Mutating a minibinder against an IrrE N-terminal-like domain

The target is the IrrE N-terminal-like domain-containing protein from Sporolactobacillus terrae.

Target sequence: MLESKVKALSLHYGAQAHVPVDPFLIASKAHITVYHTDCEFSDRFGIIRTKNEGQTLFYLASNWDQAHQRFFLAHLLGHYFLHLNQEQHADRYCRIRYNSDPSAGYPEEQEADEFARFLLIPSHALSDCLNQRLSVEEIATHLMVPSAQVKARLNELKRAQNPSADPSIRGQVS

Starting binder: SWIPAAIVKSNAKQVLSLVRSKKEIEKYAREIARAYAKKNGLSPEEFEDLFGIVYMEAVVRWQQR

Folding the sequences together gives this model.
Amino acid sequence: MLESKVKALSLHYGAQAHVPVDPFLIASKAHITVYHTDCEFSDRFGIIRTKNEGQTLFYLASNWDQAHQRFFLAHLLGHYFLHLNQEQHADRYCRIRYNSDPSAGYPEEQEADEFARFLLIPSHALSDCLNQRLSVEEIATHLMVPSAQVKARLNELKRAQNPSADPSIRGQVS
Amino acid sequence: SWIPAAIVKSNAKQVLSLVRSKKEIEKYAREIARAYAKKNGLSPEEFEDLFGIVYMEAVVRWQQR
């Protein structure tokens, strides 16, 4: 299950000791070099470049607020940990969506977004915020993530607590 | 990867052959991506994605010149 993999990874890098979770610390410990680009419309995109010596470079837009940069970095970390075949040493071009649109198309991009949400909005931090009755915007500020991603995380939690009302044609499964 | 890397790199190289300043990169990235999208029958969403990533790749390459 992706959430438990992300929790284990975050613990491995010591990232869960603090809230907000620091994705730059993970990148540093994984020996990933992060560059920022000045590209007004590249806020939805990132580049992973793998050099022949095995060095990994991330390229992110530079004209973002801190919450968006943190989410983009976490999204690229999702690709790095889940989707790269290190033997291929291939560049990867990524699209990041701000809205929780399940029709956004590409399964690996959706999985990278889920990775980023589980990393930056861990269940214990979210539960603490909800117990304090924080609004979506207050949670986003507290965890330093885009508010759209807080909304997406809440919808994921709601779906996990209330499985589909139509669980399939009645079979012998129980 | 949802767009072949070779296509992104080819389009970005074409953009950079035309620009004379960083400010022109957006304009030419749009034009080059639009021409590719029209020739290859890309949907409007596929065009927007191609344009955005070609633009970013061209900026990255420009900064390394």

Nothing here was measured in a lab; structures and outcomes alike are computed predictions.

1. After V8A+K9Q+Q64M, the binder is predicted to hold the target more loosely than the starting design does. Originally, binder Val8 rests against target Tyr93, Lys9 forms a salt bridge with target Asp91, and Gln64 hydrogen-bonds to target Tyr59. The variant cannot be placed reliably, but the lost bulk, charge and polar group could each matter.

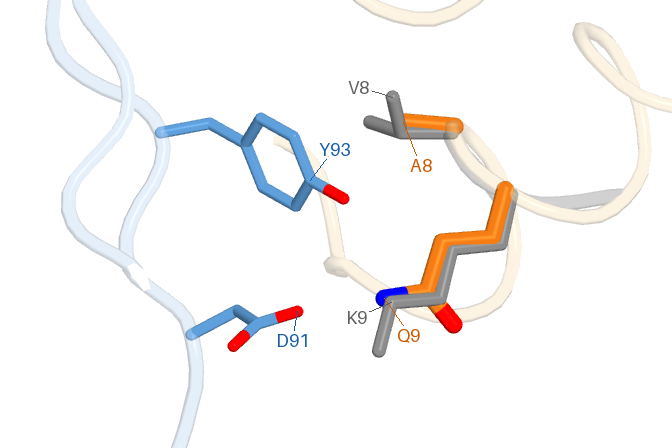
K9Q and V8A near target Asp91 and Tyr93, overlaid on the earlier pose, with old side chains gray, new ones orange and target residues blue. Only one of the repeated predictions is pictured each time, with dashes for its possible hydrogen bonds; a bond that most other predictions lack is treated as absent in the text.

2. With K22H+D49E, the modelled interaction is undermined. Binder Lys22 and Asp49 form salt bridges with target Asp38 and Arg95, respectively. Histidine is mostly neutral and glutamate reaches farther than aspartate, so either pairing might suffer, though the new pose is too uncertain to tell.

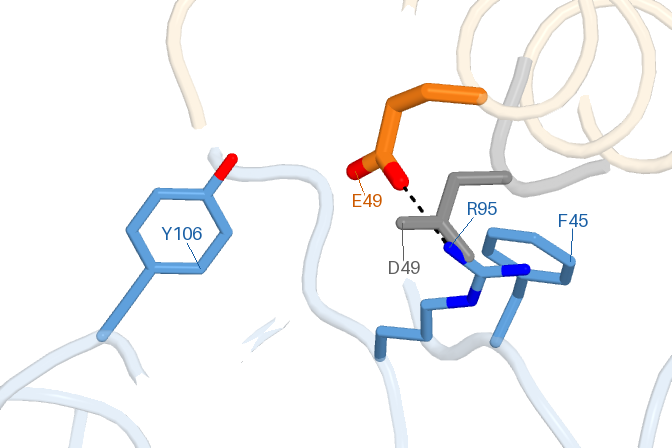
D49E with target Phe45, Arg95 and Tyr106.

3. G52D+V60G renders the binder much stickier in the prediction. Where Gly52 only grazed target Phe45, Asp52 lies against it and forms a salt bridge with target Arg95. Gly60 gives up valine's contact with target Tyr59. The pose shifts, and binder Trp2 picks up target Ile48, Thr50 and Leu84. The new charge pair is a plausible cause, though the mutations are not separated. This becomes the best design so far.

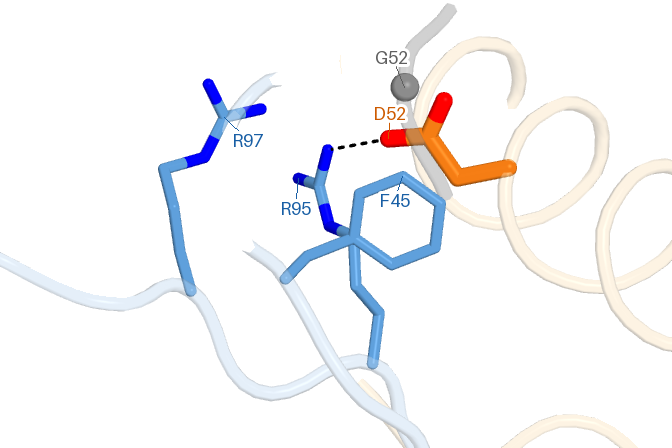
G52D with target Phe45, Arg95 and Arg97.

4. The predicted outcome of V8K+D52F+Q63T is a large loss of binding, and no dependable pose emerges. Phenylalanine cannot keep binder Asp52's salt bridge to target Arg95, and lysine puts a charge where Val8 met target Tyr93. Threonine may be too short for Gln63's hydrogen bonds to the backbone of target His36 and Asp38.

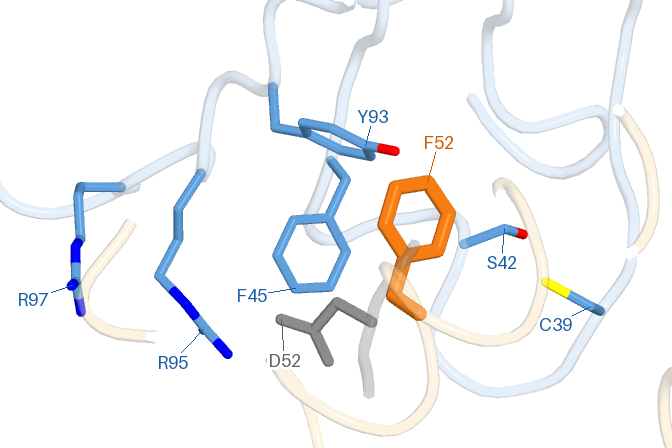
D52F with target Phe45, Tyr93 and Arg95.

5. After D49Q+Y55W, the binder is expected to grip far more loosely than the best design so far. Gln49 touches target Arg95 but lacks aspartate's salt bridge. Trp55 still covers target Cys39 and Phe41, but loses tyrosine's hydrogen bond to the target Glu40 backbone. Nonpolar contact apparently does not make up for those polar links.

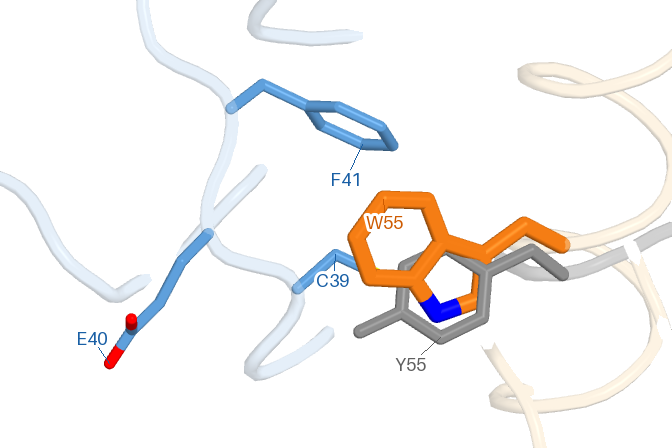
Y55W with target Cys39, Glu40 and Phe41.

6. With W2Y+E26V+M56G, the computed interaction is badly undermined, leaving the binder's position uncertain. Binder Trp2 had nestled among target Ile48, Thr50, Leu84 and Arg92 through Cys94, and Met56 among target Thr37, Cys39, Phe45, Ile47 and Tyr59. Shrinking these two probably costs more than replacing Glu26, which only brushed target Phe41.

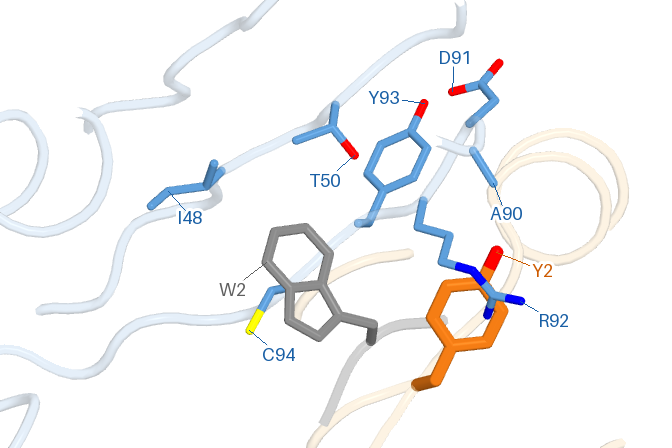
W2Y overlaid on the earlier pose, near target Ile48, Thr50 and Arg92 through Cys94.

7. V8L+G60M is predicted to make the binder much less sticky. Binder Val8 sat against target Tyr93, while Gly60 hardly reached target Thr37. Both replacements are larger and might crowd the interface, but without a trustworthy pose that is a guess.

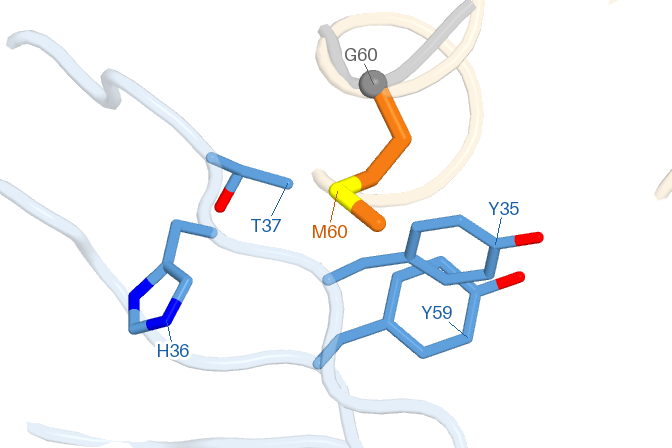
G60M overlaid on the earlier pose, near target Tyr35, Thr37 and Tyr59.

8. The modelled outcome of A5G+E48K+G60V is a large gain in binding. Gly5 sheds alanine's packing against target Asp91 and Tyr93 but keeps its backbone hydrogen bond to Asp91. Where Glu48 skimmed target Arg95, Lys48 lies against it despite their like charges and forms a salt bridge with target Asp43. The restored Val60 meets target Tyr35 and Tyr59. The added charge pair and nonpolar contact may both help. All three are carried forward, along with Asp52.

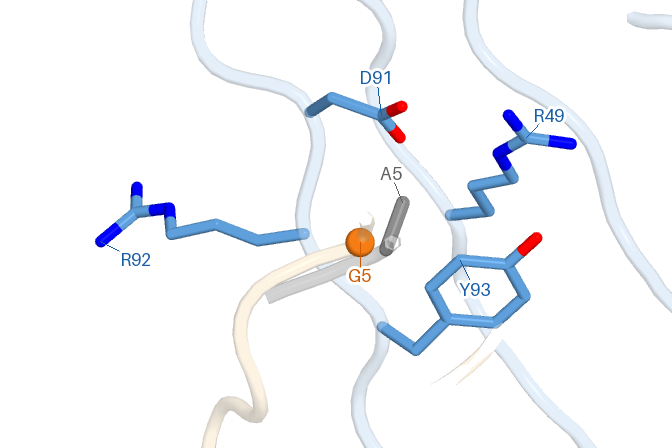
A5G with target Asp91, Arg92 and Tyr93.

9. After I3W+K22S+D52W, the predicted hold is far looser than that of the best design so far, with no reliable pose. Binder Lys22 and Asp52 lose the charges that paired with target Asp38 and Arg95, a likely cost. Ile3 bonded to target Tyr93 through its backbone, so tryptophan's effect there is unclear.

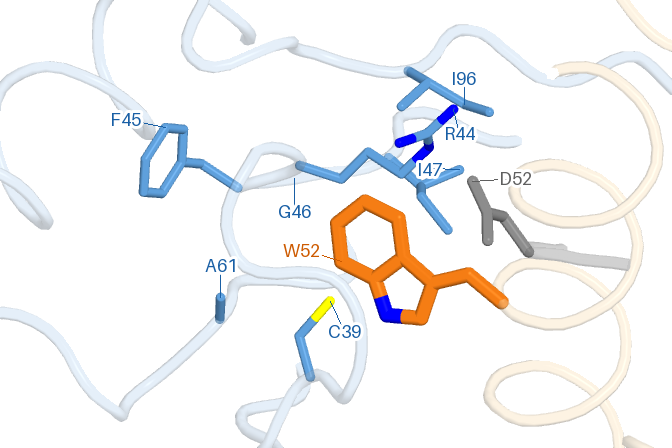
D52W with target Arg44, Phe45 and Ile47.

10. With D49H+V60M, the modelled interaction is severely weakened and the pose moves. His49 touches target Arg95 without a salt bridge, as glutamine did. Met60 keeps target Tyr35 but loses target Tyr59, suggesting that compact valine fits these two rings better.

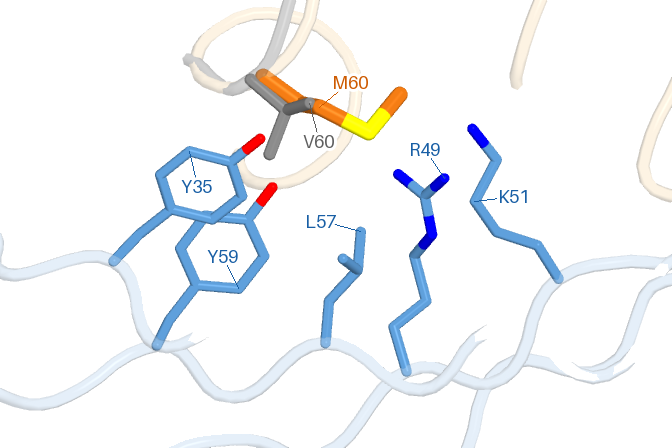
V60M near target Tyr35 and Tyr59, with the old binder overlaid on the new pose.

11. W2F+I3L+E57R leaves the binder much less sticky in the prediction. The smaller Phe2 retains only target Arg92 and Cys94 from tryptophan's broad patch. Arg57 loses glutamate's hydrogen bonds to target Tyr59 and Tyr93 and brings positive charge near target Arg49. Leu3 preserves the backbone bond to Tyr93, so it is the least likely cause.

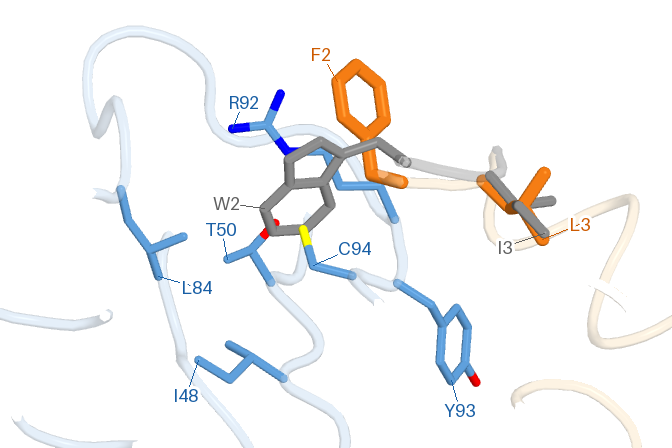
W2F and I3L with target Ile48, Thr50, Leu84 and Arg92 through Cys94.

12. The expected outcome of W2Q+P4Y+G5I is a steep loss of binding. Gln2 only grazes target Arg92, and Tyr4 finds no lasting partner where proline made slight contact. Ile5 leans on target Asp91 and Tyr93, but the backbone bonds from binder positions 3 and 5 disappear. This end of the binder seems to have lost its anchoring.

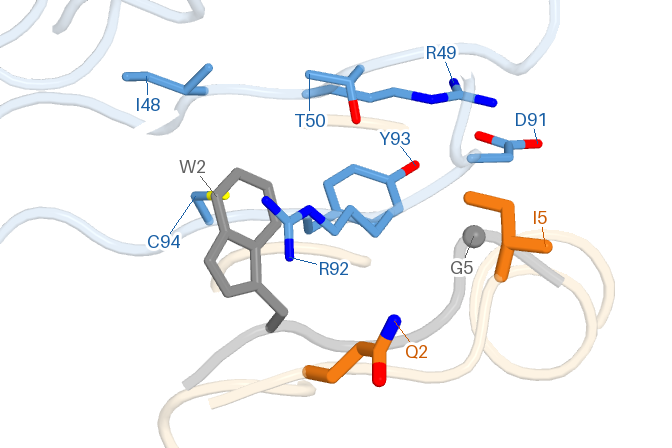
W2Q and G5I with target Ile48, Thr50 and Asp91 through Cys94.

13. After Y55N+Q63D, the binder is computed to hold on far more loosely than the best design so far. Asn55 hardly reaches target Cys39 and loses target Phe41, both of which the tyrosine ring covered. Asp63 drops glutamine's hydrogen bond to the target His36 backbone. Both side chains are probably too short, and aspartate also lacks glutamine's hydrogen-bond donor.

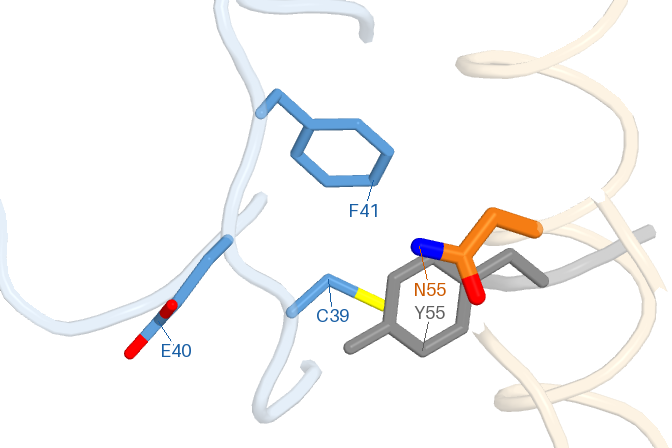
Y55N with target Cys39, Glu40 and Phe41.

14. With V59I+V60W, the predicted interaction is heavily undermined. Binder Ile59 keeps target Cys39 but loses Thr37, while Trp60 keeps target Tyr35 but loses Tyr59. Binder Asp52 and Met56 also leave target Phe45. Despite some new contacts elsewhere, the added bulk appears to unseat the helix.

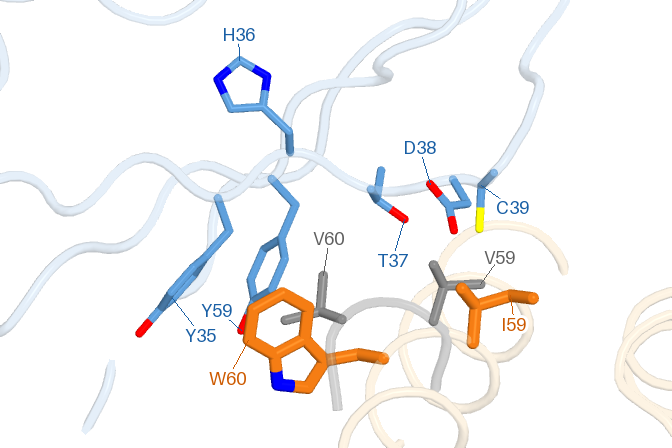
V60W and V59I with target Tyr35, Thr37, Cys39 and Tyr59.

15. W2R+E57I+Q64M makes the modelled binder far less sticky. Arg2 gains a salt bridge to target Glu87 but keeps only Arg92 and Cys94 of tryptophan's partners. Ile57 touches target Tyr59 and Tyr93 without glutamate's hydrogen bonds. Met64 makes fuller contact with target Tyr35 than glutamine did, but the gains apparently fall short of the losses.

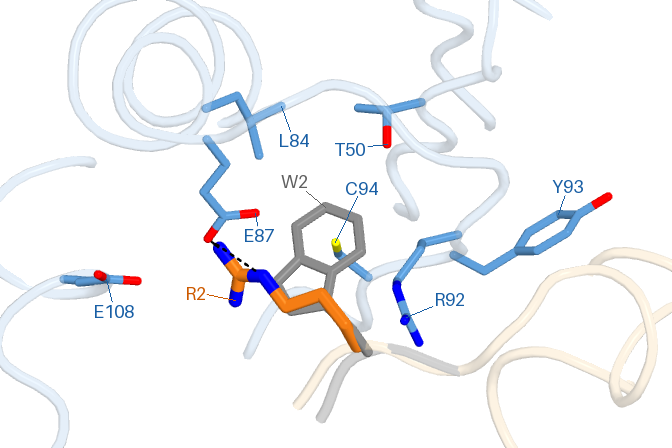
W2R with target Glu87, Arg92 and Cys94.

16. The computed outcome of P4D+I53K+E57H is a major loss of binding. Asp4, like proline, is peripheral. Lys53 keeps isoleucine's neighbours, target Ile47 and Tyr93 through Arg95, and even hydrogen-bonds to the Tyr93 backbone, but a charge may be costly in that largely nonpolar spot. His57 bonds to Tyr93 while losing target Tyr59, and binder Asp49's salt bridge to Arg95 breaks.

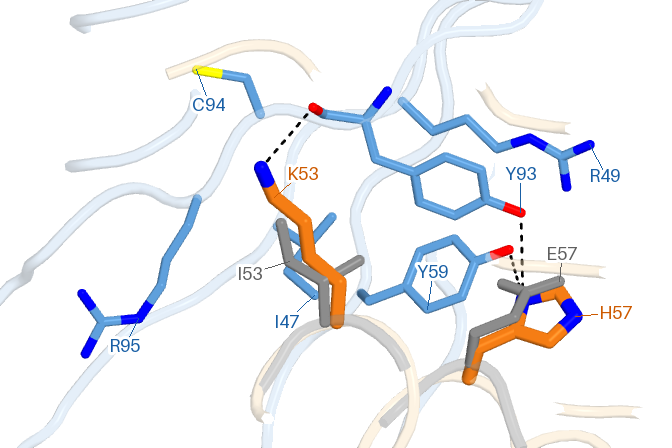
I53K and E57H with target Ile47, Tyr59, Tyr93 and Arg95.

17. After N11L+E26K, the predicted grip is far looser than that of the best design so far. Neither original binder residue has a steady target partner. Leu11 still has none, and Lys26 adds a hydrogen bond to the target Glu40 backbone. These contacts do not explain the loss, although binder Asp52 and Met56 do slip off target Phe45.

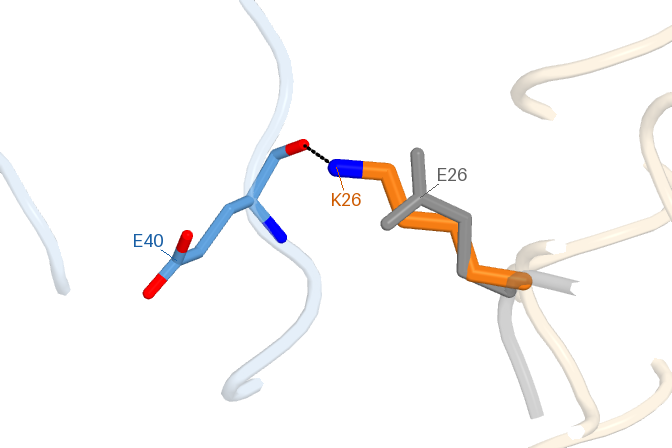
E26K with target Glu40.

18. With I3N+V60L, the modelled interaction is sharply weakened, and the binder cannot be placed with confidence. Binder Ile3 had a backbone bond to target Tyr93, and Val60 sat against target Tyr35 and Tyr59. Leucine may be too large, as suspected for methionine and tryptophan, though Asn3 could also be responsible.

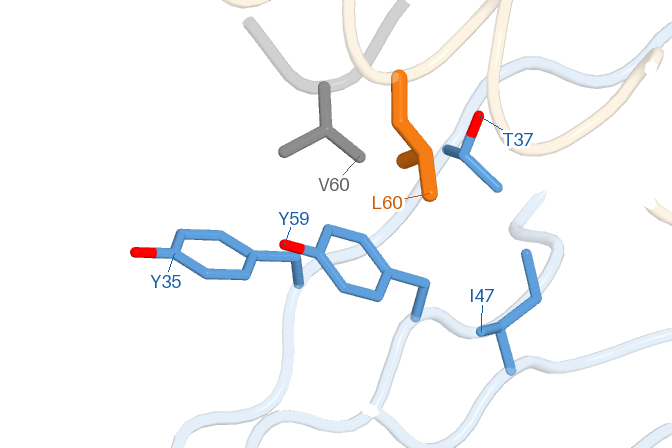
V60L with target Tyr35, Thr37 and Tyr59.

19. I53E+Q63Y is predicted to render the binder much less sticky, with no dependable pose. Glutamate puts a charge where binder Ile53 met target Ile47 and Tyr93 through Arg95, and tyrosine replaces the amide that bonded to the target His36 backbone. Variants with either charge at position 53 fare poorly, hinting that it prefers a nonpolar residue.

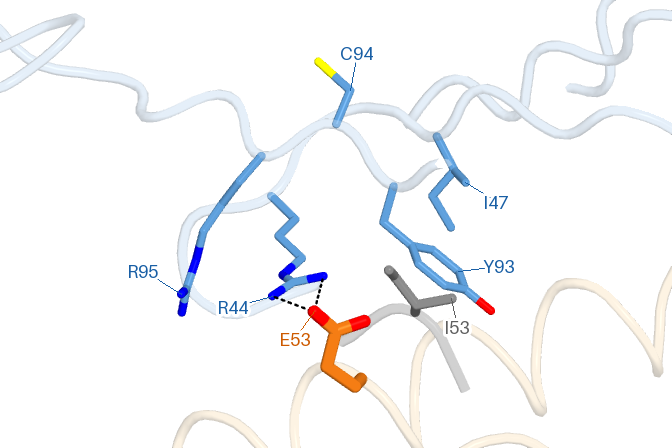
I53E with target Ile47, Tyr93, Cys94 and Arg95.

The best design overall comes from round 8 and differs from the start by A5G+E48K+G52D. It has a confidently modelled interface and is predicted to bind far better than the starting binder.

Final binder: SWIPGAIVKSNAKQVLSLVRSKKEIEKYAREIARAYAKKNGLSPEEFKDLFDIVYMEAVVRWQQR

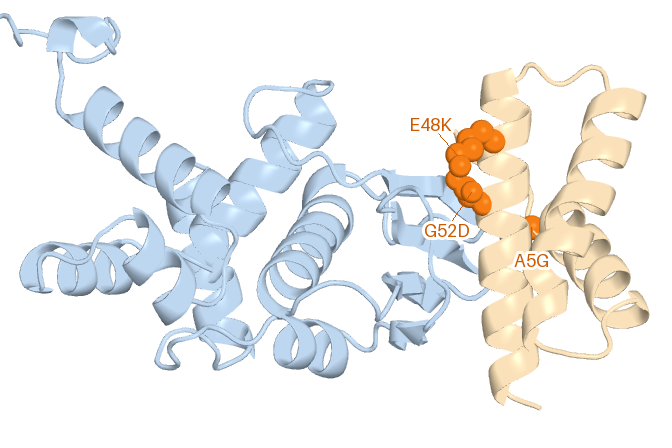
The final complex, with the target pale blue, the binder pale orange and side chains that differ from the start as orange spheres.

So what does this target want? Mutations always came in groups, so each preference is an inference. At the binder's N-terminus, the predictions favor a large aromatic Trp2 against target Ile48, Thr50, Leu84 and Arg92 through Cys94. They also favor backbone hydrogen bonds from binder positions 3 and 5 to target Tyr93 and Asp91, with position 5 small and Val8 beside Tyr93.

On the binder's third helix, they favor nonpolar Ile53 and Met56 over target Ile47, aromatic Tyr55 against target Cys39 and Phe41, and compact valines at 59 and 60. Around that core, binder Asp49 and Asp52 pair with target Arg95, while Lys9, Lys22 and Lys48 pair with target Asp91, Asp38 and Asp43, respectively. Binder Glu57 hydrogen-bonds to target Tyr59 and Tyr93, and Gln63 to the target His36 backbone.

The predictions argue against replacing binder Trp2 or Glu57, removing the acids at 49 and 52, charging position 53, shrinking 55 or 56, and going larger than valine at 59 or 60.